# Antibody edits at the CspA interface

The target is cold shock-like protein CspA from Rickettsia prowazekii: MATNIVGKVKWYNSTKNFGFIEQDNGGKDVFVHKSAIDAAGLHSLEEGQEVIFDIEEKQGKAYAVNLRVK

The starting antibody Fv, numbered sequentially along each chain: VH: EVQLVESGGGVVQPGGSLRLSCAASGFTLSSGYMHWVRQAPGKGLEWVSVINSAGNSMYYADSVKGRFSISRDDSKNSLYLQMNSLRTEDTALYYCAKEYGDEDDPESYFDDALDVWGQGTTVTVSS VL: QSVLTQPPSASGTPGQRVTISCSGSSSNIGGFFVNWYQQLPGTAPKLLIYSDDKRPSGVPDRFSGSKSGTSASLAISGLQSEDEADYYCAASDLDSDRVFGGGTKLTVL

Co-folded model of the target and the binder:
């Protein structure tokens, strides 16, 4: 599990309850679900918002977990 | 023409093993995620397993984890499901299916829609 | 029991509009795309709706999908006798990977 990854919210759609984070290190975009936002005590994410997160692989696909605002 | 053809089903006793095959034509298996989905007689659809486009990440439903193994042979353009320690509740028609989507387009990548299905192969587990 | 709940049956007469509901939770429908599948008797499932509301090529426009919160709906307008089939909703799930609804048998009267 990759930890303490810094990135910026590429987009988040509150109707769909998911979005993607662009990693600062040039890695692949990482999926973020509303559940990770809720667990961080946040209501939503905004395009360009800087975040720190860990990456967990679920169902063969990378998910942002342990989300927190930079 | 895009096609998936399953084979390898049959009748087996509880505790037995079977290996299912799925031959693809009209596309390359490595172009997307491949799934196994099953349907018990008179019942609904149940997801079983997935292998990613690279062939190096595999995932299973809790009901089959530790007993089934999905794999792929790109030289034969074929997908496999090795089923061990079979139980009567594994009796079903087993489909292979191709996931729609491109992992370079994140939105389509996370749309897990199955756009190509085979005809299925029947597995019967009974004493 | 299916994580996604569908009515076990639905019916209509030719020309009518029928809707089939699919009820889930924030861990599936509320956070992932919904797809719908049609299964004609004795055949493999066929993708009918993807990305909540989009139709693959070859699916008539009288089929439409929608989603609100944690529920999804398949609508069939101008009902025809060949629409008699089983219909399944499906979505990814944070905990259960991929889930299907229990299916709805549509009868055309």
């Amino acid at each position: 599990m990759a930890t303490n990854i810094v990135g910026k919210v590429k987009w988040y759609n509150s109707t769909k309850n998911f979005g993607f984070i662009e990693q600062d290190n040039g890695g692949k975009d990482v999926f973020v679900h509303k559940s990770a936002i809720d667990a961080a005590g946040l209501h939503s994410l905004e395009e360009g918002q800087e975040v720190i997160f860990d990456i967990e692989e679920k169902q063969g696909k990378a998910y942002a977990v342990n989300l927190r605002v930079k | 023409e895009v096609q998936l053809v399953e084979s390898g089903g049959g009748v087996v006793q509880p505790g037995g093993s079977l290996r299912l095959s799925c031959a693809a034509s009209g596309f390359t298996l490595s172009s997307g995620y491949m799934h196994w989905v099953r349907q018990a007689p008179g019942k609904g659809l149940e997801w079983v397993s997935v292998i990613n486009s690279a062939g190096n990440s595999m995932y299973y439903a809790d009901s089959v984890k530790g007993r089934f193994s999905i794999s792929r042979d790109d030289s034969k353009n074929s997908l496999y499901l090795q089923m061990n320690s079979l139980r009567t509740e594994d009796t079903a028609l087993y489909y292979c299916a191709k996931e729609y989507g491109d992992e370079d387009d994140p939105e389509s990548y996370f749309d897990d829609a199955l756009d190509v299905w085979g005809q299925g192969t029947t597995v019967t587990v009974s004493s | 029991q299916s994580v996604l709940t569908q009515p076990p049956s639905a019916s209509g007469t030719p020309g009518q509009r029928v809707t089939i509901s699919c009820s889930g939770s924030s861990s599936n429908i509320g956070g992932f795309f919904v797809n719908w599948y049609q299964q004609l008797p004795g055949t493999a499932p066929k993708l009918l709706i993807y990305s909540d509301d989009k139709r693959p090529s070859g699916v008539p426009d009288r089929f439409s999908g929608s989603k609100s919160g944690t529920s999804a709906s398949l609508a069939i307008s101008g009902l025809q006798s060949e629409d008699e089939a089983d219909y399944y909703c499906a979505a990814s799930d944070l905990d259960s990977d991929r889930v299907f609804g229990g299916g709805t048998k549509l009868t055309v009267l």

All structures and binding effects here are computed predictions, not measurements.

## The central loops and their neighbors

Heavy-chain Tyr59 and light-chain Asp97 touch target Gln59, while heavy-chain Phe110 lies against target Phe20, Phe31, Lys61 and Tyr63. What follows from heavy-chain Tyr59→Ser/Phe110→Asp with light-chain Asp97→Lys?

Result: The step is computed to be unfavorable, and no reliable pose emerges. Placing a charge among aromatic rings may be costly, but the edits cannot be separated.

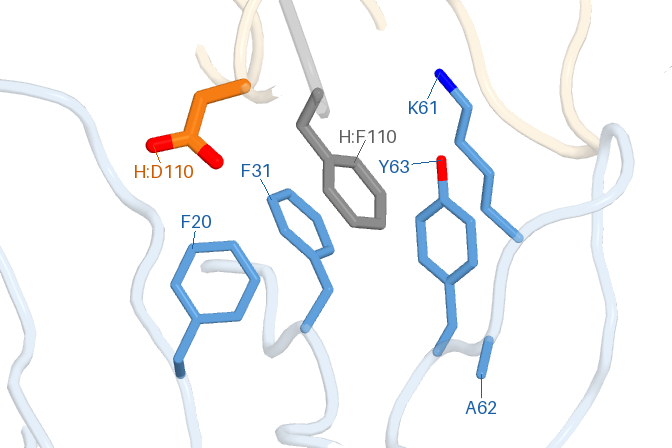
Heavy-chain Phe110→Asp is overlaid on the earlier pose near target Phe20, Phe31 and Tyr63, with the old side chain gray, the new orange and the target blue. These views use one predicted model apiece and draw its polar contacts as dashes; the text goes by what most predictions agree on, which may be fewer bonds.

Heavy-chain Pro106 rests on target Phe20 and Asp29. Light-chain Gly31 grazes target Lys16, Asn17, Phe18, Phe31 and His33, and light-chain Leu94 meets target His33. How does heavy-chain Pro106→Asn with light-chain Gly31→Trp/Leu94→Asn fare?

Result: Predicted binding is about unchanged, so the starting design remains the running best. The pose is too uncertain to explain why.

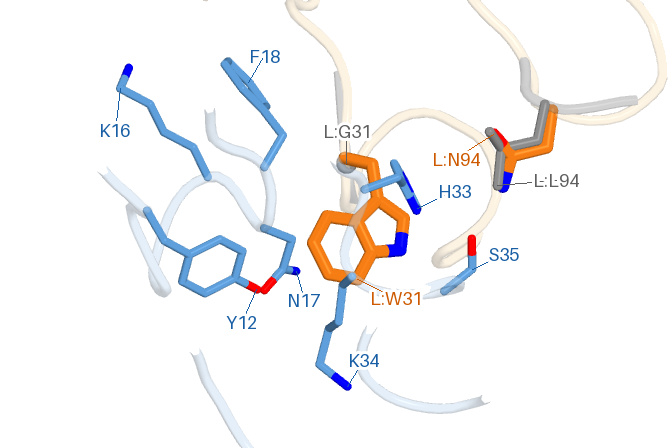
Light-chain Gly31→Trp/Leu94→Asn is overlaid on the earlier pose near target Asn17, Phe18 and His33.

What does heavy-chain Phe110→Tyr do to the ring lying against target Phe20, Phe31, Lys61 and Tyr63?

Result: The design is far more likely to bind, by the model, and becomes the running best. Tyrosine trades target Tyr63 for Ala62 and hydrogen-bonds to its backbone. Adding this anchor while retaining aromatic packing probably outweighs hydrogen bonds lost to target Glu57 and Gln59.

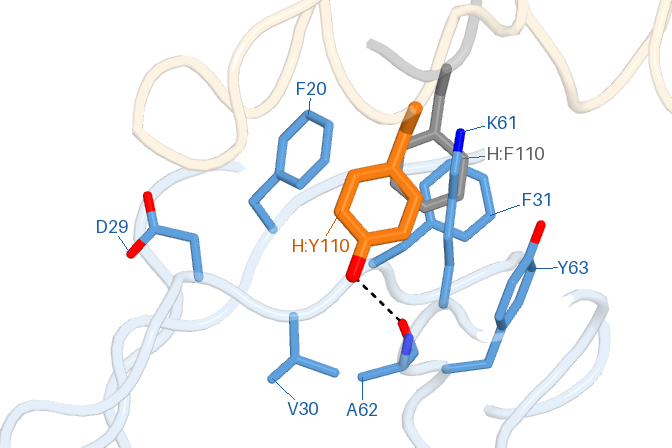
Heavy-chain Phe110→Tyr appears with target Phe20, Phe31, Lys61 and Ala62.

## Around target Gln59 and Gly60

Heavy-chain Tyr59, in CDR-H2, now touches target Gln59 and Gly60 and hydrogen-bonds to the Gly60 backbone. What is the effect of Tyr59→Arg?

Result: The edit is computed to be strongly unfavorable. Arginine keeps only the target Gln59 contact, suggesting that a flexible chain cannot position a hydrogen-bond donor as the ring does.

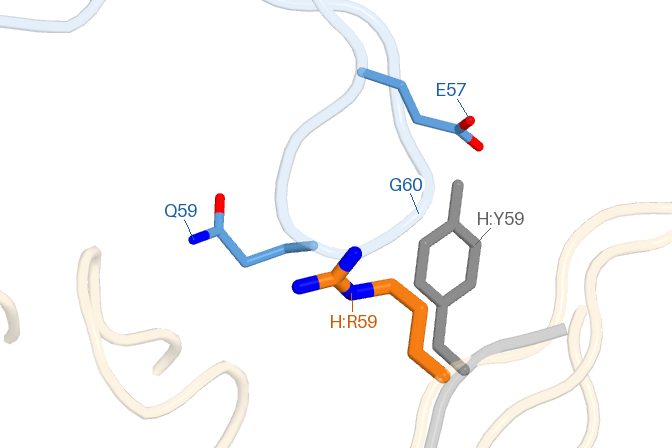
Heavy-chain Tyr59→Arg appears with target Glu57, Gln59 and Gly60.

Heavy-chain Asp104 forms a salt bridge with target Lys28, and light-chain Phe32 contacts target Phe31, His33 and Tyr63. What about heavy-chain Tyr59→His/Asp104→Ser with light-chain Phe32→Met?

Result: This variant is less likely to bind, by the model. Histidine preserves tyrosine's contacts, methionine loses target His33, and serine makes no lasting contact. Losing the salt bridge may contribute, although heavy-chain Glu103 takes over pairing with target Lys28.

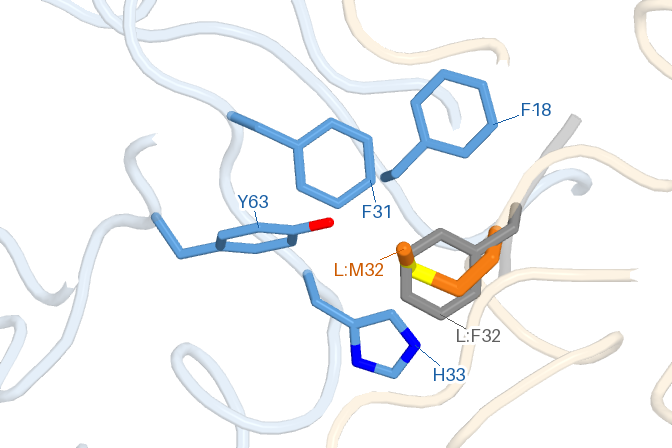
Light-chain Phe32→Met appears with target Phe31, His33 and Tyr63.

How does heavy-chain Tyr59→His fare alone beside target Gln59 and Gly60?

Result: The edit is computed to be roughly neutral and is not kept. Histidine still touches target Gln59 and bonds to the Gly60 backbone, so a smaller polar ring apparently suffices.

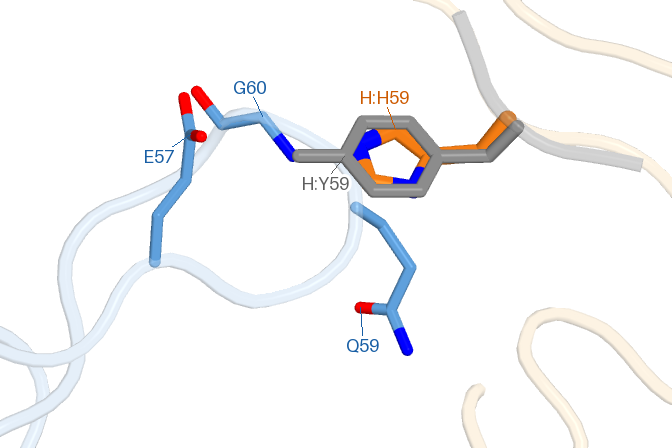
Heavy-chain Tyr59→His appears with target Glu57, Gln59 and Gly60.

Heavy-chain Asp111 has no lasting target contact. What happens when heavy-chain Tyr59→His/Asp111→Ser accompanies light-chain Phe32→Met, at the ring touching target Phe31, His33 and Tyr63?

Result: The combination is computed to be strongly favorable, and all three edits enter the running best. Methionine keeps the ring's partners, light-chain Phe33 reaches target Phe20, and hydrogen bonds to target Glu57 and Gln59 return. Ser111 makes no steady contact, but shedding a charge might help settle the acidic CDR-H3 loop. Histidine alone is neutral, and the other edits' shares remain unresolved.

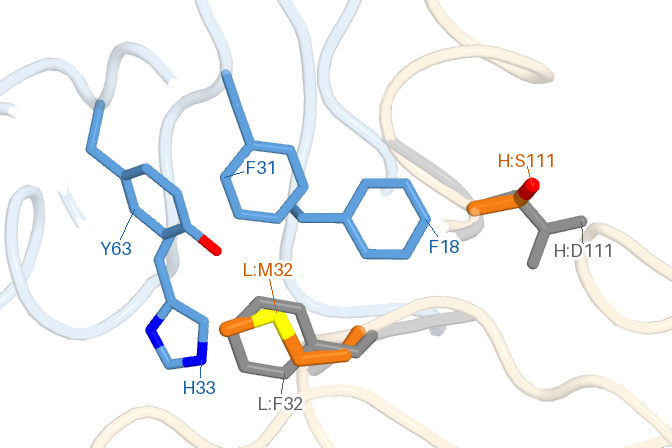
Light-chain Phe32→Met and heavy-chain Asp111→Ser appear with target Phe31, His33 and Tyr63.

## CDR-H3 and the light-chain loops

Heavy-chain Tyr109 leans on target Lys61 and hydrogen-bonds to it through its own backbone. What does Tyr109→Asp do?

Result: By the model, binding becomes much less likely. The backbone bond survives, but the packing disappears and no salt bridge replaces it. This position seems to need a surface against the lysine more than an opposite charge.

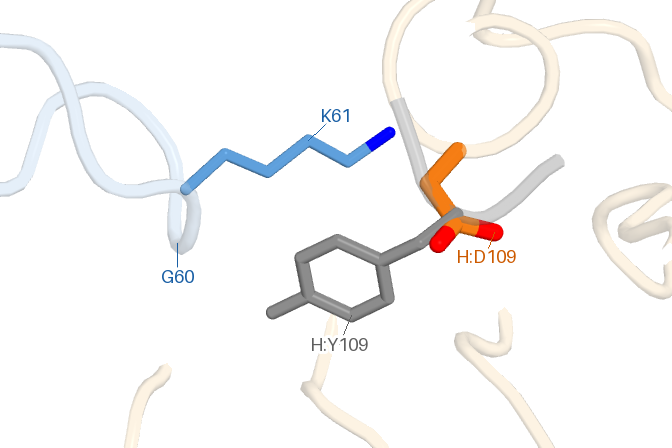
Heavy-chain Tyr109→Asp appears with target Gly60 and Lys61.

Light-chain Leu94, in CDR-L3, sits against target His33. How does Leu94→Gln compare?

Result: It is computed to be highly unfavorable. The pose moves, glutamine only brushes target Glu56 and Lys58, and heavy-chain hydrogen bonds to target Glu57 and Gly60 vanish. Leucine's nonpolar contact may help hold this running best in place.

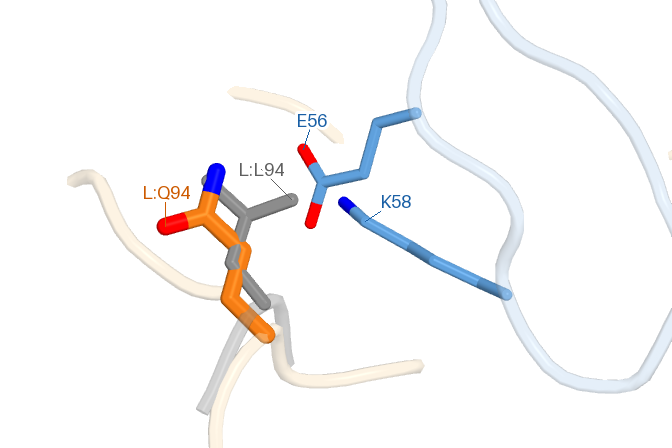
Light-chain Leu94→Gln appears near target Glu56 and Lys58, with the old binder overlaid on the new pose.

Heavy-chain Pro106 still meets target Phe20 and Asp29, light-chain Gly31 skims the surface around target Phe18, and light-chain Leu94 touches target His33. What comes of heavy-chain Pro106→Trp with light-chain Gly31→Gln/Leu94→Val?

Result: The variant is far less likely to bind, by the model. With no dependable pose, the contacts cannot identify the cause.

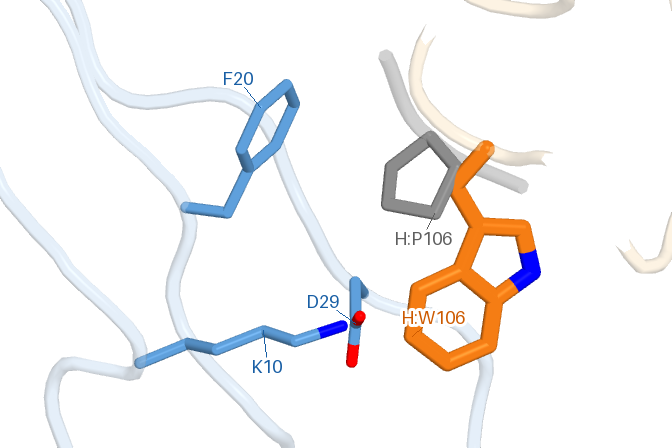
Heavy-chain Pro106→Trp is overlaid on the earlier pose near target Lys10, Phe20 and Asp29.

Heavy-chain Tyr110 nestles among target Phe20, Phe31, Lys61 and Ala62, bonding to the Ala62 backbone. What is the effect of Tyr110→Arg?

Result: The edit is computed to be very unfavorable and leaves the pose uncertain. Arginine can stack on aromatic rings, but here it probably fits poorly and brings positive charge near target Lys61.

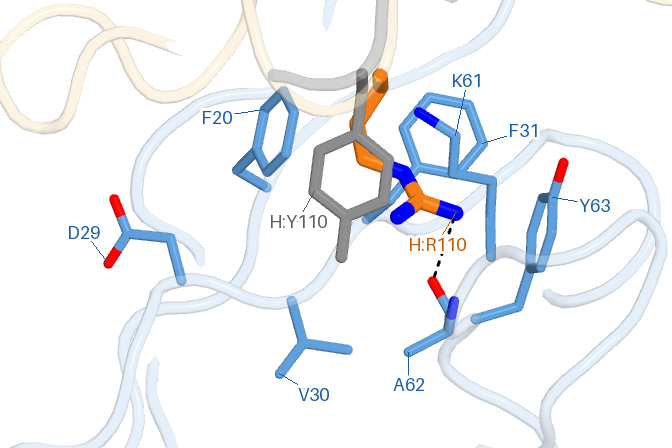
Heavy-chain Tyr110→Arg is overlaid on the earlier pose near target Phe20, Phe31, Lys61 and Ala62.

## Around target Lys61 and the aromatic face

Heavy-chain Tyr33 touches target Gly60 and Lys61 and bonds to the Gly60 backbone, while heavy-chain Asp112 forms a salt bridge with that lysine. Light-chain Arg98 lies along target Gln59 and bonds to its backbone, close to the like-charged Lys61. How does heavy-chain Tyr33→Phe/Asp112→Ser with light-chain Arg98→Ser fare?

Result: Binding is much less likely, by the model. Phe33 keeps its packing but loses the hydrogen bond, while Ser112 and Ser98 manage only hydrogen bonds to target Lys61 and Gln59, respectively. Together these losses may outweigh any relief from charge repulsion.

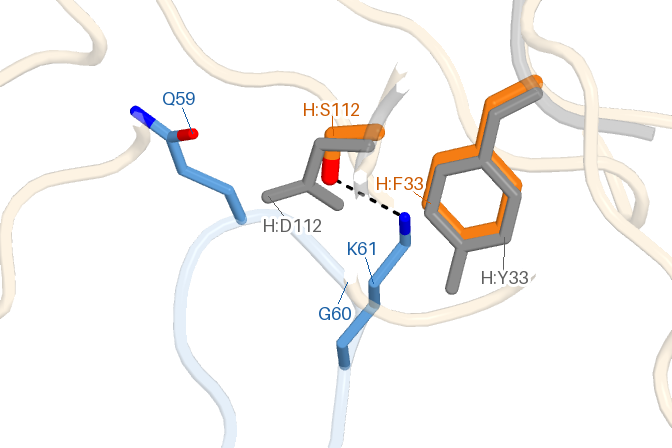
Heavy-chain Tyr33→Phe/Asp112→Ser appears with target Gln59, Gly60 and Lys61.

Heavy-chain Pro106 and Tyr110 both touch target Phe20, and light-chain Phe33 contacts target Phe18 and Phe20. What follows from heavy-chain Pro106→Trp/Tyr110→Leu with light-chain Phe33→Trp?

Result: The step is computed to be strongly unfavorable, with no trustworthy pose. Crowding by the tryptophans and loss of tyrosine's anchor are both plausible causes.

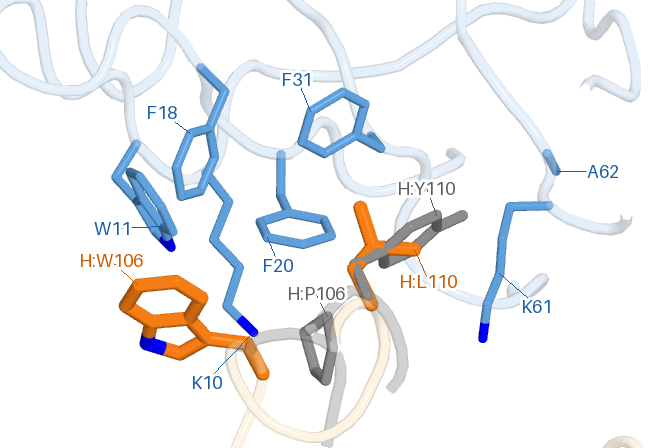
Heavy-chain Pro106→Trp/Tyr110→Leu is overlaid on the earlier pose near target Trp11, Phe20 and Phe31.

What happens when heavy-chain Tyr110→Phe removes the hydroxyl beside the target Ala62 backbone?

Result: The model makes binding far less likely. The ring still packs, touching target Tyr63 instead of Ala62, but the hydrogen bond is gone and contacts with target Trp11 and His33 drop away elsewhere. This reversal supports the hydroxyl as an anchor.

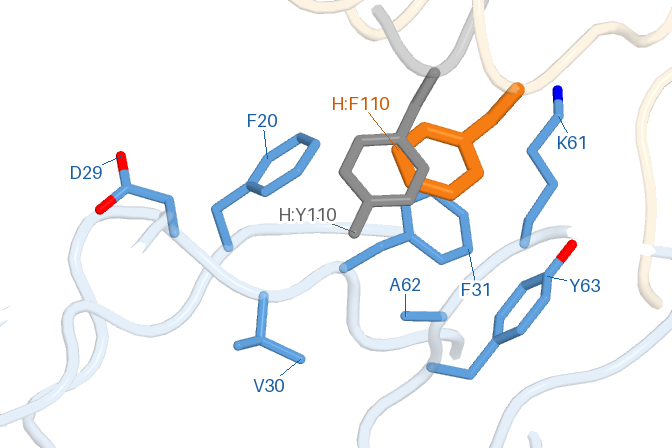
Heavy-chain Tyr110→Phe appears with target Phe20, Phe31, Ala62 and Tyr63.

## The CDR-L3 contacts

What does light-chain Leu94→Ile do at the contact with target His33?

Result: The edit is computed to make little difference and is not adopted. Isoleucine retains target His33 and adds Lys58 and Tyr63, while light-chain Met32 loses its His33 contact. A similar nonpolar side chain seems to serve equally well.

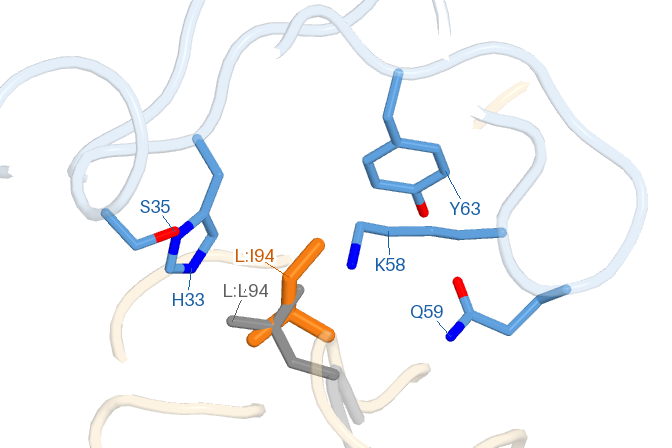
Light-chain Leu94→Ile appears with target His33, Lys58 and Tyr63.

Light-chain Arg98 packs along target Gln59 and bonds to its backbone. How does the charge-preserving Arg98→Lys fare?

Result: The design is much less likely to bind, by the model. Lysine scarcely reaches target Gln59, the pose changes, and heavy-chain contacts with target Glu57 and Lys28 are lost. Arginine's reach and flat hydrogen-bonding tip probably matter more than its charge.

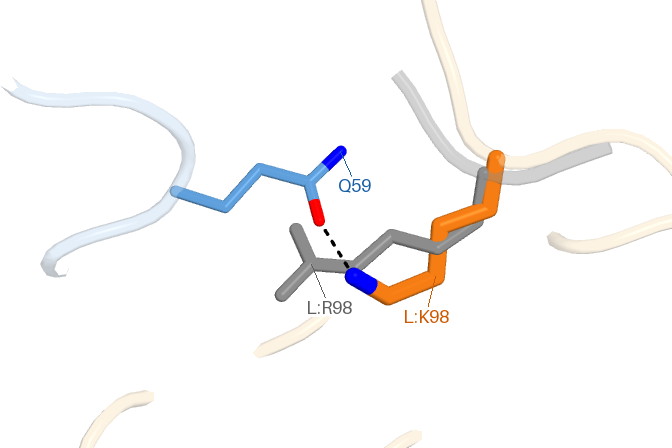
Light-chain Arg98→Lys appears near target Gln59, with the old binder overlaid on the new pose.

## What CspA asks of a binder

The overall best carries heavy-chain Tyr59→His/Phe110→Tyr/Asp111→Ser and light-chain Phe32→Met. It has a confidently modelled interface and is far more likely to bind than the start, by the model.

Its sequence is: VH: EVQLVESGGGVVQPGGSLRLSCAASGFTLSSGYMHWVRQAPGKGLEWVSVINSAGNSMHYADSVKGRFSISRDDSKNSLYLQMNSLRTEDTALYYCAKEYGDEDDPESYYSDALDVWGQGTTVTVSS VL: QSVLTQPPSASGTPGQRVTISCSGSSSNIGGMFVNWYQQLPGTAPKLLIYSDDKRPSGVPDRFSGSKSGTSASLAISGLQSEDEADYYCAASDLDSDRVFGGGTKLTVL

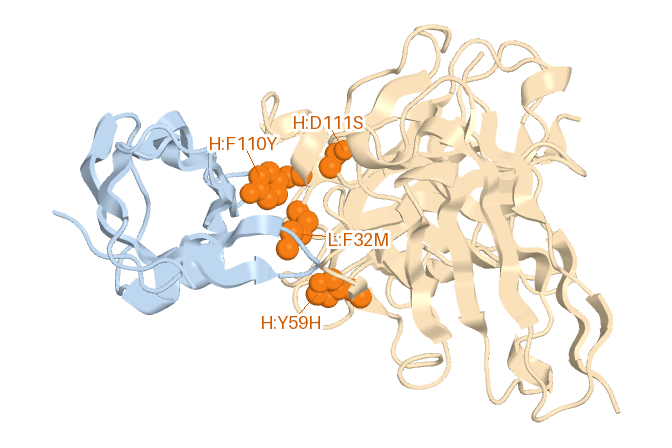
The final complex shows the target in pale blue, the binder in pale orange and side chains differing from the start as orange spheres.

The predictions favor tyrosine at heavy-chain 110, covering target Phe20 and Phe31 while bonding to the Ala62 backbone. They also favor a ring against target Lys61 at heavy-chain 109, a hydrogen-bonding ring at heavy-chain 59, leucine or isoleucine at light-chain 94, and arginine at light-chain 98.

Evidence from combined edits alone supports keeping heavy-chain Tyr33, Asp104 and Asp112, and taking heavy-chain Ser111 with light-chain Met32. The predictions discourage tryptophan at heavy-chain 106, again only in combinations. More directly, they argue against charge in place of the heavy-chain rings at 59, 109 and 110, glutamine at light-chain 94, and even conservative swaps that give up a hydrogen bond to the target's backbone.